Scientist: What surface does this antibody Fv cover on ribonuclease P protein component 2 from Saccharolobus islandicus?

The target sequence is: MNSIQLIIDIILILWLLILTVLYLRKKSLNLNIVKNKKIVRAKRYIVFYVIAESKVKGDDLERVVRNSLKDLLGNVWLNIANPKVVTYREDTQEGIISTNRIGYKAVLASLPFAKEINGNKILIVPRRTTGSLKKAKKLIGLK

The starting design is: VH: QITLKESGPTLVKPTQTLTLTCTFSGFSLDDTRVALSWIRQPPGKALEWLASIFPRGFKSYNPSLKSRLTVTKDTSKNQVVLTMTNMDPVDTATYYCARLYELILDYWGQGTLVTVSS VL: DIQMTQSPSSLSTSVGDRVTITCRASQDIYEYLAWYQQKPGKAPKLLIYDADSLESGVASRFSGSGSGTDFTFTISSLQPEDVATYFCQQTRQFPFTFGQGTKLEIK

Backbone model:
Amino acid sequence: MNSIQLIIDIILILWLLILTVLYLRKKSLNLNIVKNKKIVRAKRYIVFYVIAESKVKGDDLERVVRNSLKDLLGNVWLNIANPKVVTYREDTQEGIISTNRIGYKAVLASLPFAKEINGNKILIVPRRTTGSLKKAKKLIGLK
Amino acid sequence: QITLKESGPTLVKPTQTLTLTCTFSGFSLDDTRVALSWIRQPPGKALEWLASIFPRGFKSYNPSLKSRLTVTKDTSKNQVVLTMTNMDPVDTATYYCARLYELILDYWGQGTLVTVSS
Amino acid sequence: DIQMTQSPSSLSTSVGDRVTITCRASQDIYEYLAWYQQKPGKAPKLLIYDADSLESGVASRFSGSGSGTDFTFTISSLQPEDVATYFCQQTRQFPFTFGQGTKLEIK
């Protein structure tokens, strides 16, 4: 009786672990961490435009983007995607979010939840995603 | 499938207010990548962008017409309404609504001709 | 405001010919240019965005090129169904502005 139950429990635990591993491999949203280190490190740049009631600063944008991703998908996805606002033009309210091939779709999905900065209503509108920082800078008028 | 259709009066007298409704389907105006835009085309002339409405009430208007334009939306009805005051015969045009996706006008309604005359 | 100037204003050519239309912006719009086709009585149809990117479902004979202020639209081999007015639009900034159009006809 106890031996049969223990065997059944072990089988169920192993099955759950197998399913969890398989699920994580399938759900990874292009998470090919086991296959190609070049792909894991591959940068993606999201060119965006900001509509706001008043002008906003790049550091504030980075904070709200990171918080929105954390709130939507948790610390694991925040660490994987690690979005940063690497360039921001306050005069045109355009900028570049640096992330990676694995995380950029998660960052895009979190942007609708970045609704305000210190009571100032904002809308972050993604325009383009590229793997080239040079092209991303060109798309906001920098060289 | 994505569709847009303009509705409203086809004849308006000078000084009257034009109200046009765009009914759309196949997308949501809650998506931050999406806005709905109004564009007009006088017969035989270039297109002129009028206004765009974004999620959460953000709006952009053509500065040359801003004092005459109001755009609003009713997301429960999938409708956007354009109001243009003090109509004049020079405002005679085909009025289009179109989807603005990542700042590109990718889907257009069929348009409605609005004639402004006595 | 960004002024968009197209050339030529009209063009008449033969089926199978290569068609070239140009568009000039009054200031740098980077790669933010779209091309539209409009047939009489119809809404505009998006053909090209970002200067050189072909919209899904658009025939491969259509192409675009250019950046900055000077842009080119090309039909590699004109077909009878390509009779229309073609115009450019800058998508760089509000207010969005359009070229005056090029009427394309077949001889």
């Amino acid at each position: 009786m106890n031996s049969i139950q223990l065997i059944i429990d072990i089988i169920l635990i192993l099955w759950l672990l197998i399913l969890t591993v398989l699920y994580l491999r399938k759900k990874s949203l292009n998470l090919n961490i086991v296959k190609n280190k070049k792909i894991v490190r591959a940068k993606r740049y999201i060119v965006f435009y900001v509509i706001a009631e008043s002008k906003v600063k790049g550091d504030d944008l980075e904070r709200v983007v990171r918080n929105s991703l954390k709130d939507l998908l948790g610390n694991v996805w925040l660490n994987i995607a690690n979005p940063k606002v690497v360039t921001y033009r306050e005069d045109t309210q355009e900028g570049i979010i640096s992330t990676n091939r694995i995380g950029y779709k998660a960052v895009l999905a979190s942007l609708p939840f970045a609704k305000e900065i210190n009571g100032n209503k904002i809308l972050i509108v993604p325009r383009r995603t590229t793997g080239s920082l040079k092209k991303a800078k060109k798309l906001i008028g920098l060289k | 499938q994505i569709t847009l259709k303009e509705s409203g009066p086809t004849l308006v007298k000078p000084t009257q207010t034009l109200t046009l409704t765009c009914t759309f389907s196949g997308f949501s105006l809650d998506d931050t990548r999406v806005a709905l835009s109004w564009i007009r085309q006088p017969p035989g002339k270039a297109l002129e962008w009028l206004a765009s409405i974004f999620p959460r009430g953000f709006k952009s208007y053509n500065p040359s017409l801003k004092s005459r334009l109001t755009v609003t939306k009713d997301t429960s009805k999938n409708q956007v309404v354009l109001t243009m005051t003090n109509m004049d015969p020079v405002d005679t045009a085909t009025y289009y609504c179109a989807r603005l996706y990542e700042l590109i006008l990718d889907y257009w309604g069929q348009g409605t001709l609005v004639t402004v005359s006595s | 405001d960004i002024q968009m100037t197209q050339s030529p204003s009209s063009l008449s050519t033969s089926v199978g010919d290569r068609v070239t239309i140009t568009c000039r912006a009054s200031q740098d719009i980077y790669e933010y240019l779209a091309w539209y086709q409009q047939k009489p009585g119809k809404a505009p149809k998006l053909l090209i965005y970002d200067a050189d990117s072909l919209e899904s479902g658009v025939a491969s004979r259509f192409s675009g090129s250019g950046s900055g202020t000077d842009f080119t639209f090309t039909i590699s081999s004109l077909q009878p169904e390509d009779v229309a007015t073609y115009f450019c639009q800058q998508t760089r900034q509000f207010p969005f502005t359009f070229g005056q159009g090029t009427k394309l006809e077949i001889k």

Colleague: It covers a stretch of beta strands with neighboring helices and loops, where hydrophobic side chains lie among charged ones, mostly arginine and lysine. All structures and binding outcomes here are computed predictions, not measurements. Numbering runs sequentially along each chain, and residues without a heavy-chain or light-chain label are the target's.

Scientist: How does the start respond to heavy-chain P55L+R56K in CDR-H2, together with light-chain E31I in CDR-L1?

Colleague: Computed binding goes up, and this variant becomes the running best. Heavy-chain Leu55 keeps proline's contact with Leu123 and also reaches Pro112. Heavy-chain Lys56 hydrogen-bonds to the Pro112 backbone, whereas arginine bonds to the backbones of Lys115 and Ile122. Light-chain Ile31 trades a salt bridge with Lys138 for packing against Leu139, and light-chain Tyr30 shifts from Ile140 and Gly141 to Lys138. Added hydrophobic contact may help, but no single mutation can take the credit.

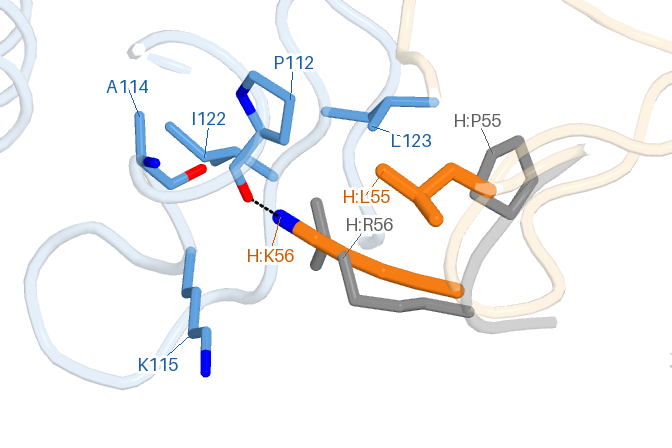
Heavy-chain P55L+R56K is shown with old side chains in gray, new ones in orange, and target Pro112, Ala114, Lys115, Ile122 and Leu123 in blue. Each close-up shows one of several predicted models, with close polar atoms joined by dashes; a bond that most other predictions lack is treated as absent in the text.

Scientist: What does heavy-chain E102Q do in CDR-H3?

Colleague: The ranking hardly moves, so glutamate stays. Both residues lie against Arg127 and hydrogen-bond to Arg128 through their own backbone, although the variant loses the contact between heavy-chain Leu55 and Pro112. A backbone bond needs no side-chain charge, which may explain the tolerance.

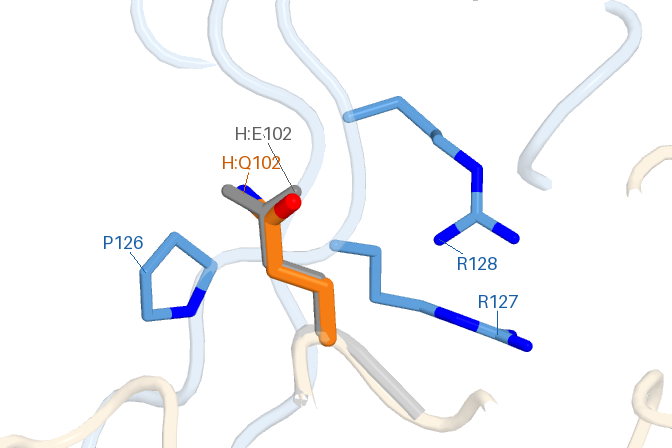
Heavy-chain E102Q is shown beside target Pro126, Arg127 and Arg128.

Scientist: How about heavy-chain T32Y+F58W, in CDR-H1 and CDR-H2, with light-chain R92I in CDR-L3?

Colleague: That variant ranks far lower, and its mutations are dropped. In the running best, heavy-chain Thr32 touches Pro112 and Leu123, heavy-chain Phe58 rests against Ile51, Lys121, Ile122 and Leu123, and light-chain Arg92 forms a salt bridge with Glu94. The variant cannot be placed reliably on the target, so there are no new contacts to compare. Crowding by larger rings and loss of the salt bridge are both plausible causes.

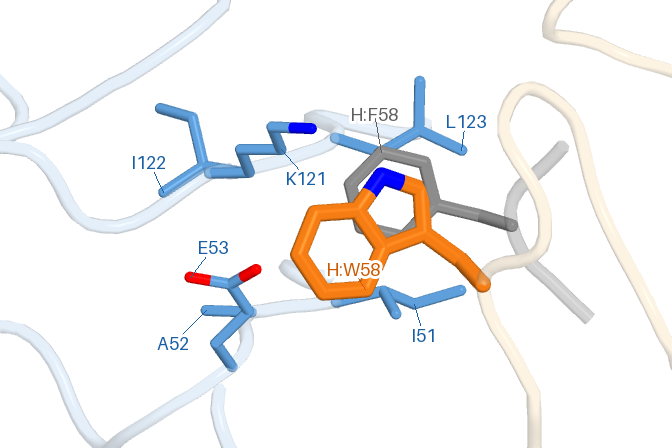
Heavy-chain F58W is shown with target Ile51, Ala52, Glu53, Lys121, Ile122 and Leu123.

Scientist: And heavy-chain L103F, in CDR-H3?

Colleague: It is slightly favored by the calculation and joins the running best. Leucine contacts Arg127, while phenylalanine also reaches Tyr49 and Val125 on the target's strands. The broader ring probably covers this largely nonpolar patch a little more fully.

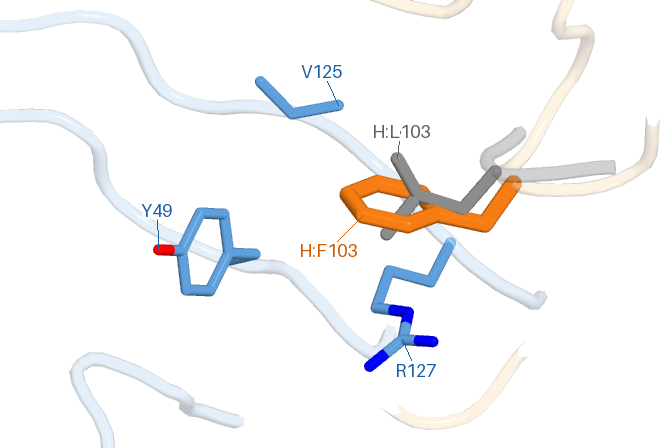
Heavy-chain L103F is shown with target Tyr49, Val125 and Arg127.

Scientist: What happens next door with heavy-chain E102W?

Colleague: Computed binding is about level, and the running best stands. Tryptophan preserves the Arg127 contact and the backbone bond to Arg128, and spreads over Leu108, Pro126, Arg128 and Thr129. Light-chain Phe94 also meets the target's Tyr49. The contacts do not explain why all this extra packing brings no gain.

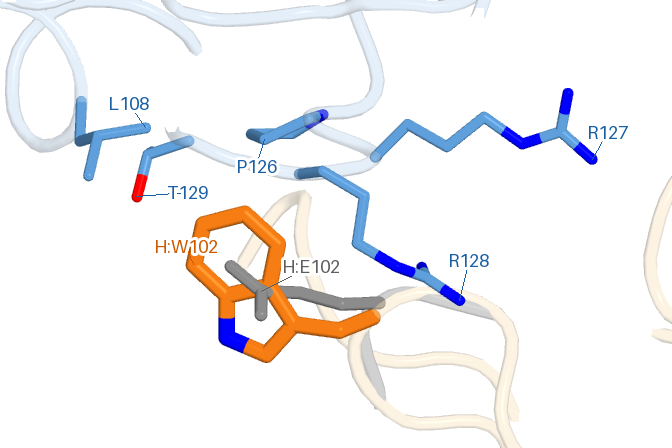
Heavy-chain E102W is shown among target Leu108, Pro126, Arg127, Arg128 and Thr129.

Scientist: How does light-chain R92S fare in CDR-L3?

Colleague: Computed binding goes down sharply, so arginine stays. Serine keeps the backbone hydrogen bond to Arg127 but gives up the salt bridge with Glu94. Elsewhere, heavy-chain Lys56 loses its bond to Pro112 and sits near the similarly charged Lys115. Light-chain Arg92 lies close to Arg89 and Arg127, so removing its charge might seem helpful, but the pairing with Glu94 appears to outweigh that repulsion.

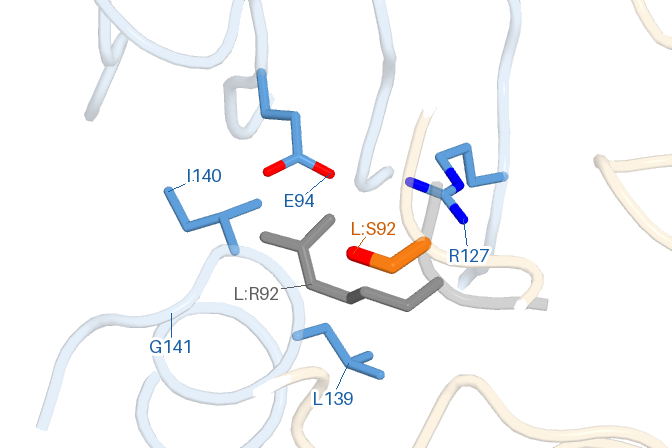
Light-chain R92S is shown with target Glu94, Arg127, Leu139, Ile140 and Gly141.

Scientist: What about an aromatic residue there, with light-chain R92Y?

Colleague: It is strongly disfavored by the calculation and is set aside. Again the backbone bond to Arg127 survives and the salt bridge disappears. Light-chain Tyr30 gains contact with Lys135, but heavy-chain Glu102 loses its packing with Arg127, heavy-chain Phe103 with Val125, and light-chain Ile31 with Leu139. A neutral hydroxyl seems a poor substitute for a positive charge.

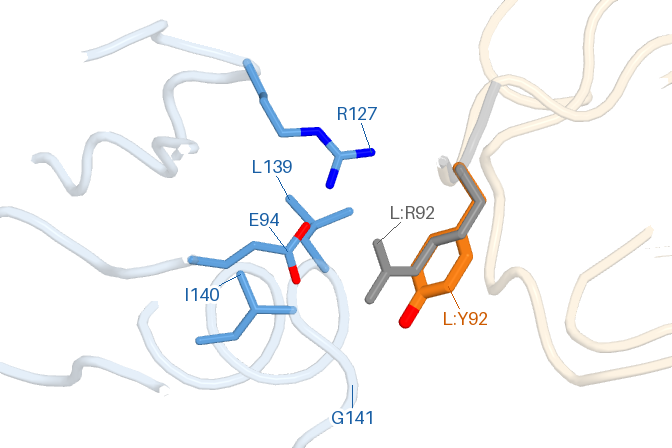
Light-chain R92Y is shown near target Glu94, Arg127 and Leu139 through Gly141.

Scientist: And light-chain R92W?

Colleague: This variant also ranks far below the running best, which keeps its arginine. Tryptophan retains the backbone bond to Arg127, and contacts elsewhere are unchanged. Small and large replacements thus share the loss of the Glu94 salt bridge, making that the likeliest cause. It may also contribute to the earlier result involving light-chain R92I.

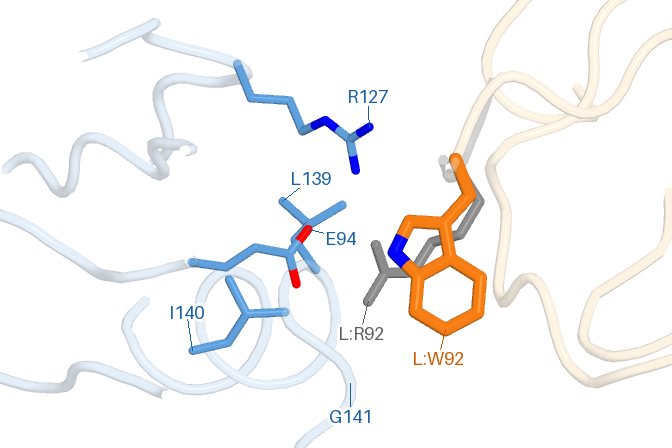
Light-chain R92W is shown alongside target Glu94, Arg127 and Leu139 through Gly141.

Scientist: What does light-chain D50W do in CDR-L2?

Colleague: Computed binding falls steeply, and aspartate is retained. Its salt bridge with Arg128 gives way to ring packing against the same residue. Heavy-chain Glu102 loses both its Arg127 contact and its backbone bond to Arg128, and heavy-chain Phe54 parts from Val125, though light-chain Phe94 gains the target's Tyr49. Arg128 probably prefers an acidic partner here, and the added bulk may also disturb CDR-H3.

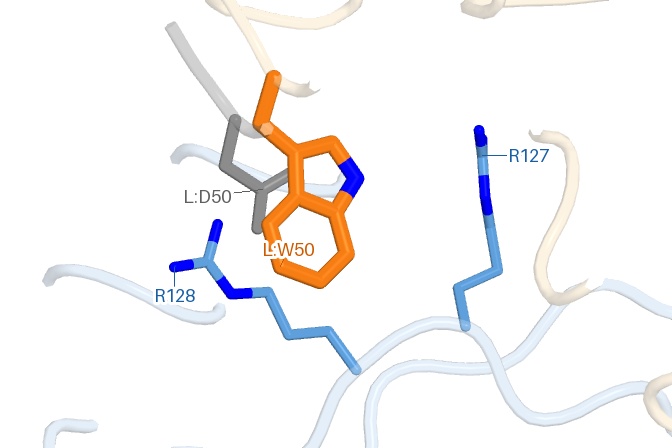
Light-chain D50W is shown with target Arg127 and Arg128.

Scientist: How does heavy-chain F54W, in CDR-H2, compare?

Colleague: It ranks about the same and is not carried forward. Either ring lies against Ile51 and Leu123, but tryptophan misses Val125. Light-chain Arg92 gains a hydrogen bond to the Ile140 backbone, while heavy-chain Leu55 loses Pro112, heavy-chain Glu102 loses Arg127, and heavy-chain Lys56 approaches the positive Lys115. The larger ring seems to rearrange contacts without net benefit.

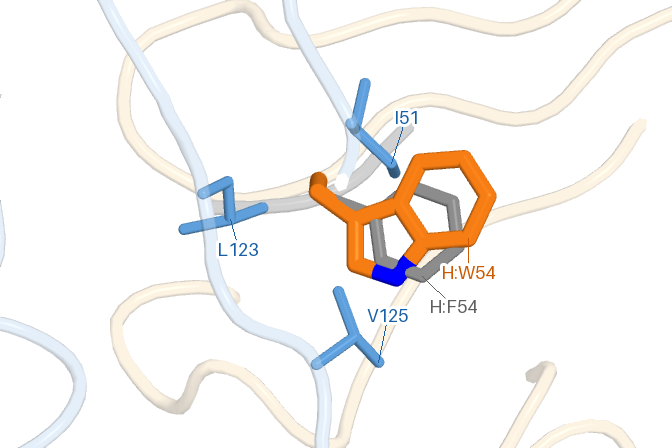
Heavy-chain F54W is shown with target Ile51, Leu123 and Val125.

Scientist: What about light-chain Y32N, in CDR-L1?

Colleague: The variant ranks higher and becomes the running best. Tyrosine leans on Arg127 and Leu139 and hydrogen-bonds to the Leu139 backbone. Asparagine keeps that bond and replaces the packing with a hydrogen bond to Arg127. Light-chain Tyr30 moves from Lys138 and Leu139 to Ile140 and Gly141 and bonds to Arg89, while light-chain Arg92 loses its backbone bond to Arg127. A compact amide may suit this polar spot better than a ring, though the neighboring rearrangement could contribute.

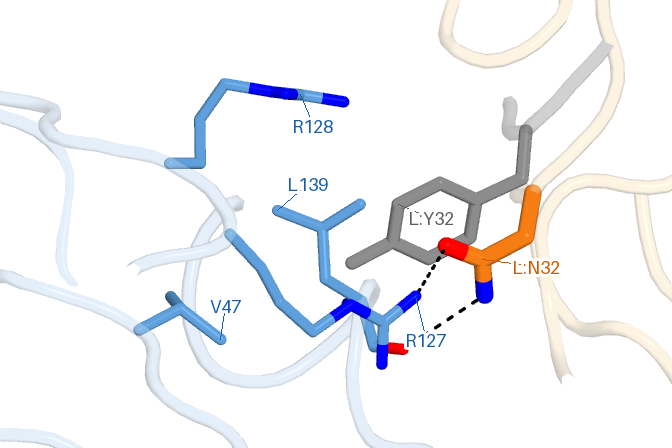
Light-chain Y32N is shown with target Val47, Arg127, Arg128 and Leu139.

Scientist: And light-chain S53T, in CDR-L2?

Colleague: The calculation has no real preference, so serine remains. Serine only grazes Lys135, whereas threonine hydrogen-bonds to it. Heavy-chain Lys56 gains a bond to the Ala114 backbone and contact with Leu123, and light-chain Tyr49 meets Arg128. However, light-chain Tyr30 loses its bond to Arg89, which may offset those additions.

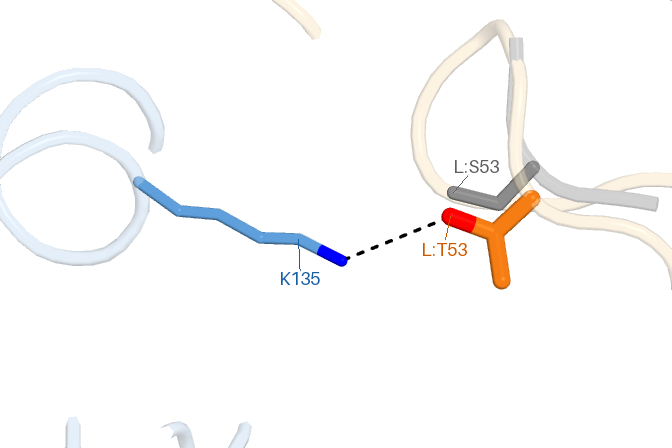
Light-chain S53T is shown beside target Lys135.

Scientist: What comes of heavy-chain F103M, in CDR-H3?

Colleague: Computed binding is essentially unchanged, and phenylalanine stays. Methionine holds Val125 and Arg127 but misses the target's Tyr49, while heavy-chain Lys56 picks up Pro112 and a bond to the Ala114 backbone. Methionine and phenylalanine both reach Val125, unlike the original leucine, so reach may matter more than aromaticity.

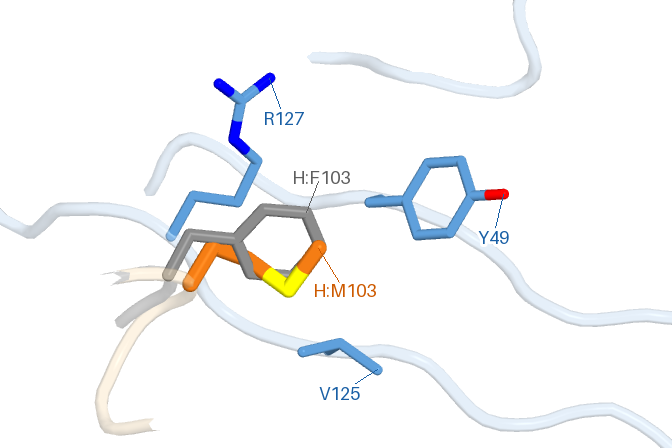
Heavy-chain F103M is shown with target Tyr49, Val125 and Arg127.

Scientist: How does light-chain I31L do in CDR-L1?

Colleague: It ranks roughly level with the running best, which keeps isoleucine. Both isomers sit against Lys138 and Leu139. Heavy-chain Lys56 gains contact with Pro112, and light-chain Tyr30 loses its bond to Arg89. This helical surface appears to accept either branching pattern.

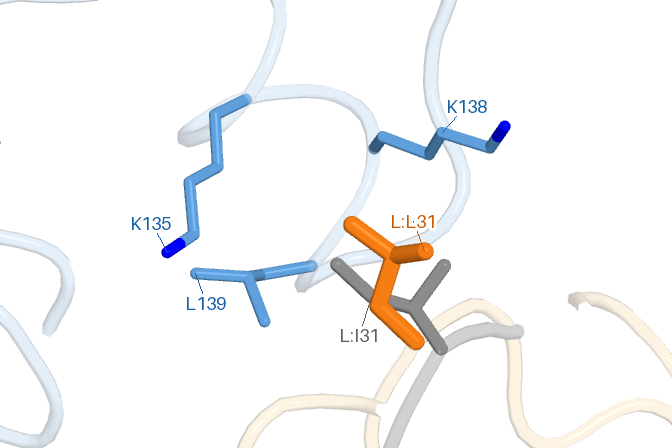
Light-chain I31L is shown with target Lys135, Lys138 and Leu139.

Scientist: Which design ranks highest overall?

Colleague: It carries heavy-chain P55L+R56K+L103F and light-chain E31I+Y32N. It ranks far above the start, and its interface is predicted with confidence.

Its sequence is: VH: QITLKESGPTLVKPTQTLTLTCTFSGFSLDDTRVALSWIRQPPGKALEWLASIFLKGFKSYNPSLKSRLTVTKDTSKNQVVLTMTNMDPVDTATYYCARLYEFILDYWGQGTLVTVSS VL: DIQMTQSPSSLSTSVGDRVTITCRASQDIYINLAWYQQKPGKAPKLLIYDADSLESGVASRFSGSGSGTDFTFTISSLQPEDVATYFCQQTRQFPFTFGQGTKLEIK

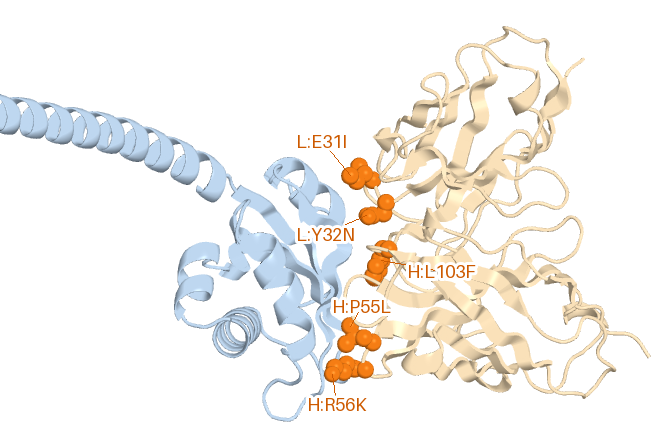
The whole final complex is shown with the target in pale blue, the binder in pale orange, and side chains that differ from the start as orange spheres.

Scientist: So what does this target want from a binder?

Colleague: The predictions most clearly favor matched charges: light-chain Arg92 opposite Glu94, and light-chain Asp50 opposite Arg128 and, in the final design, Lys135. Nearby, they favor a small hydrogen-bonding residue, light-chain Asn32, between Arg127 and the Leu139 backbone.

The modelled hydrophobic contact comes largely from heavy-chain Phe54 and Phe58 over Ile51 and Leu123, heavy-chain Thr32 and Leu55 by Pro112, and phenylalanine or methionine at heavy-chain position 103 reaching Val125. Isoleucine or leucine fits at light-chain position 31, although the benefit there and at heavy-chain positions 55 and 56 is seen only in combination. Heavy-chain position 102 bonds through its backbone and tolerates quite different side chains.

The calculation argues against trading away the salt bridges of light-chain Arg92 or Asp50, and bulkier residues at heavy-chain positions 32 and 58 remain suspect, though untested alone. Size by itself earns nothing here: no tryptophan variant raises computed binding, even when it covers more of the target.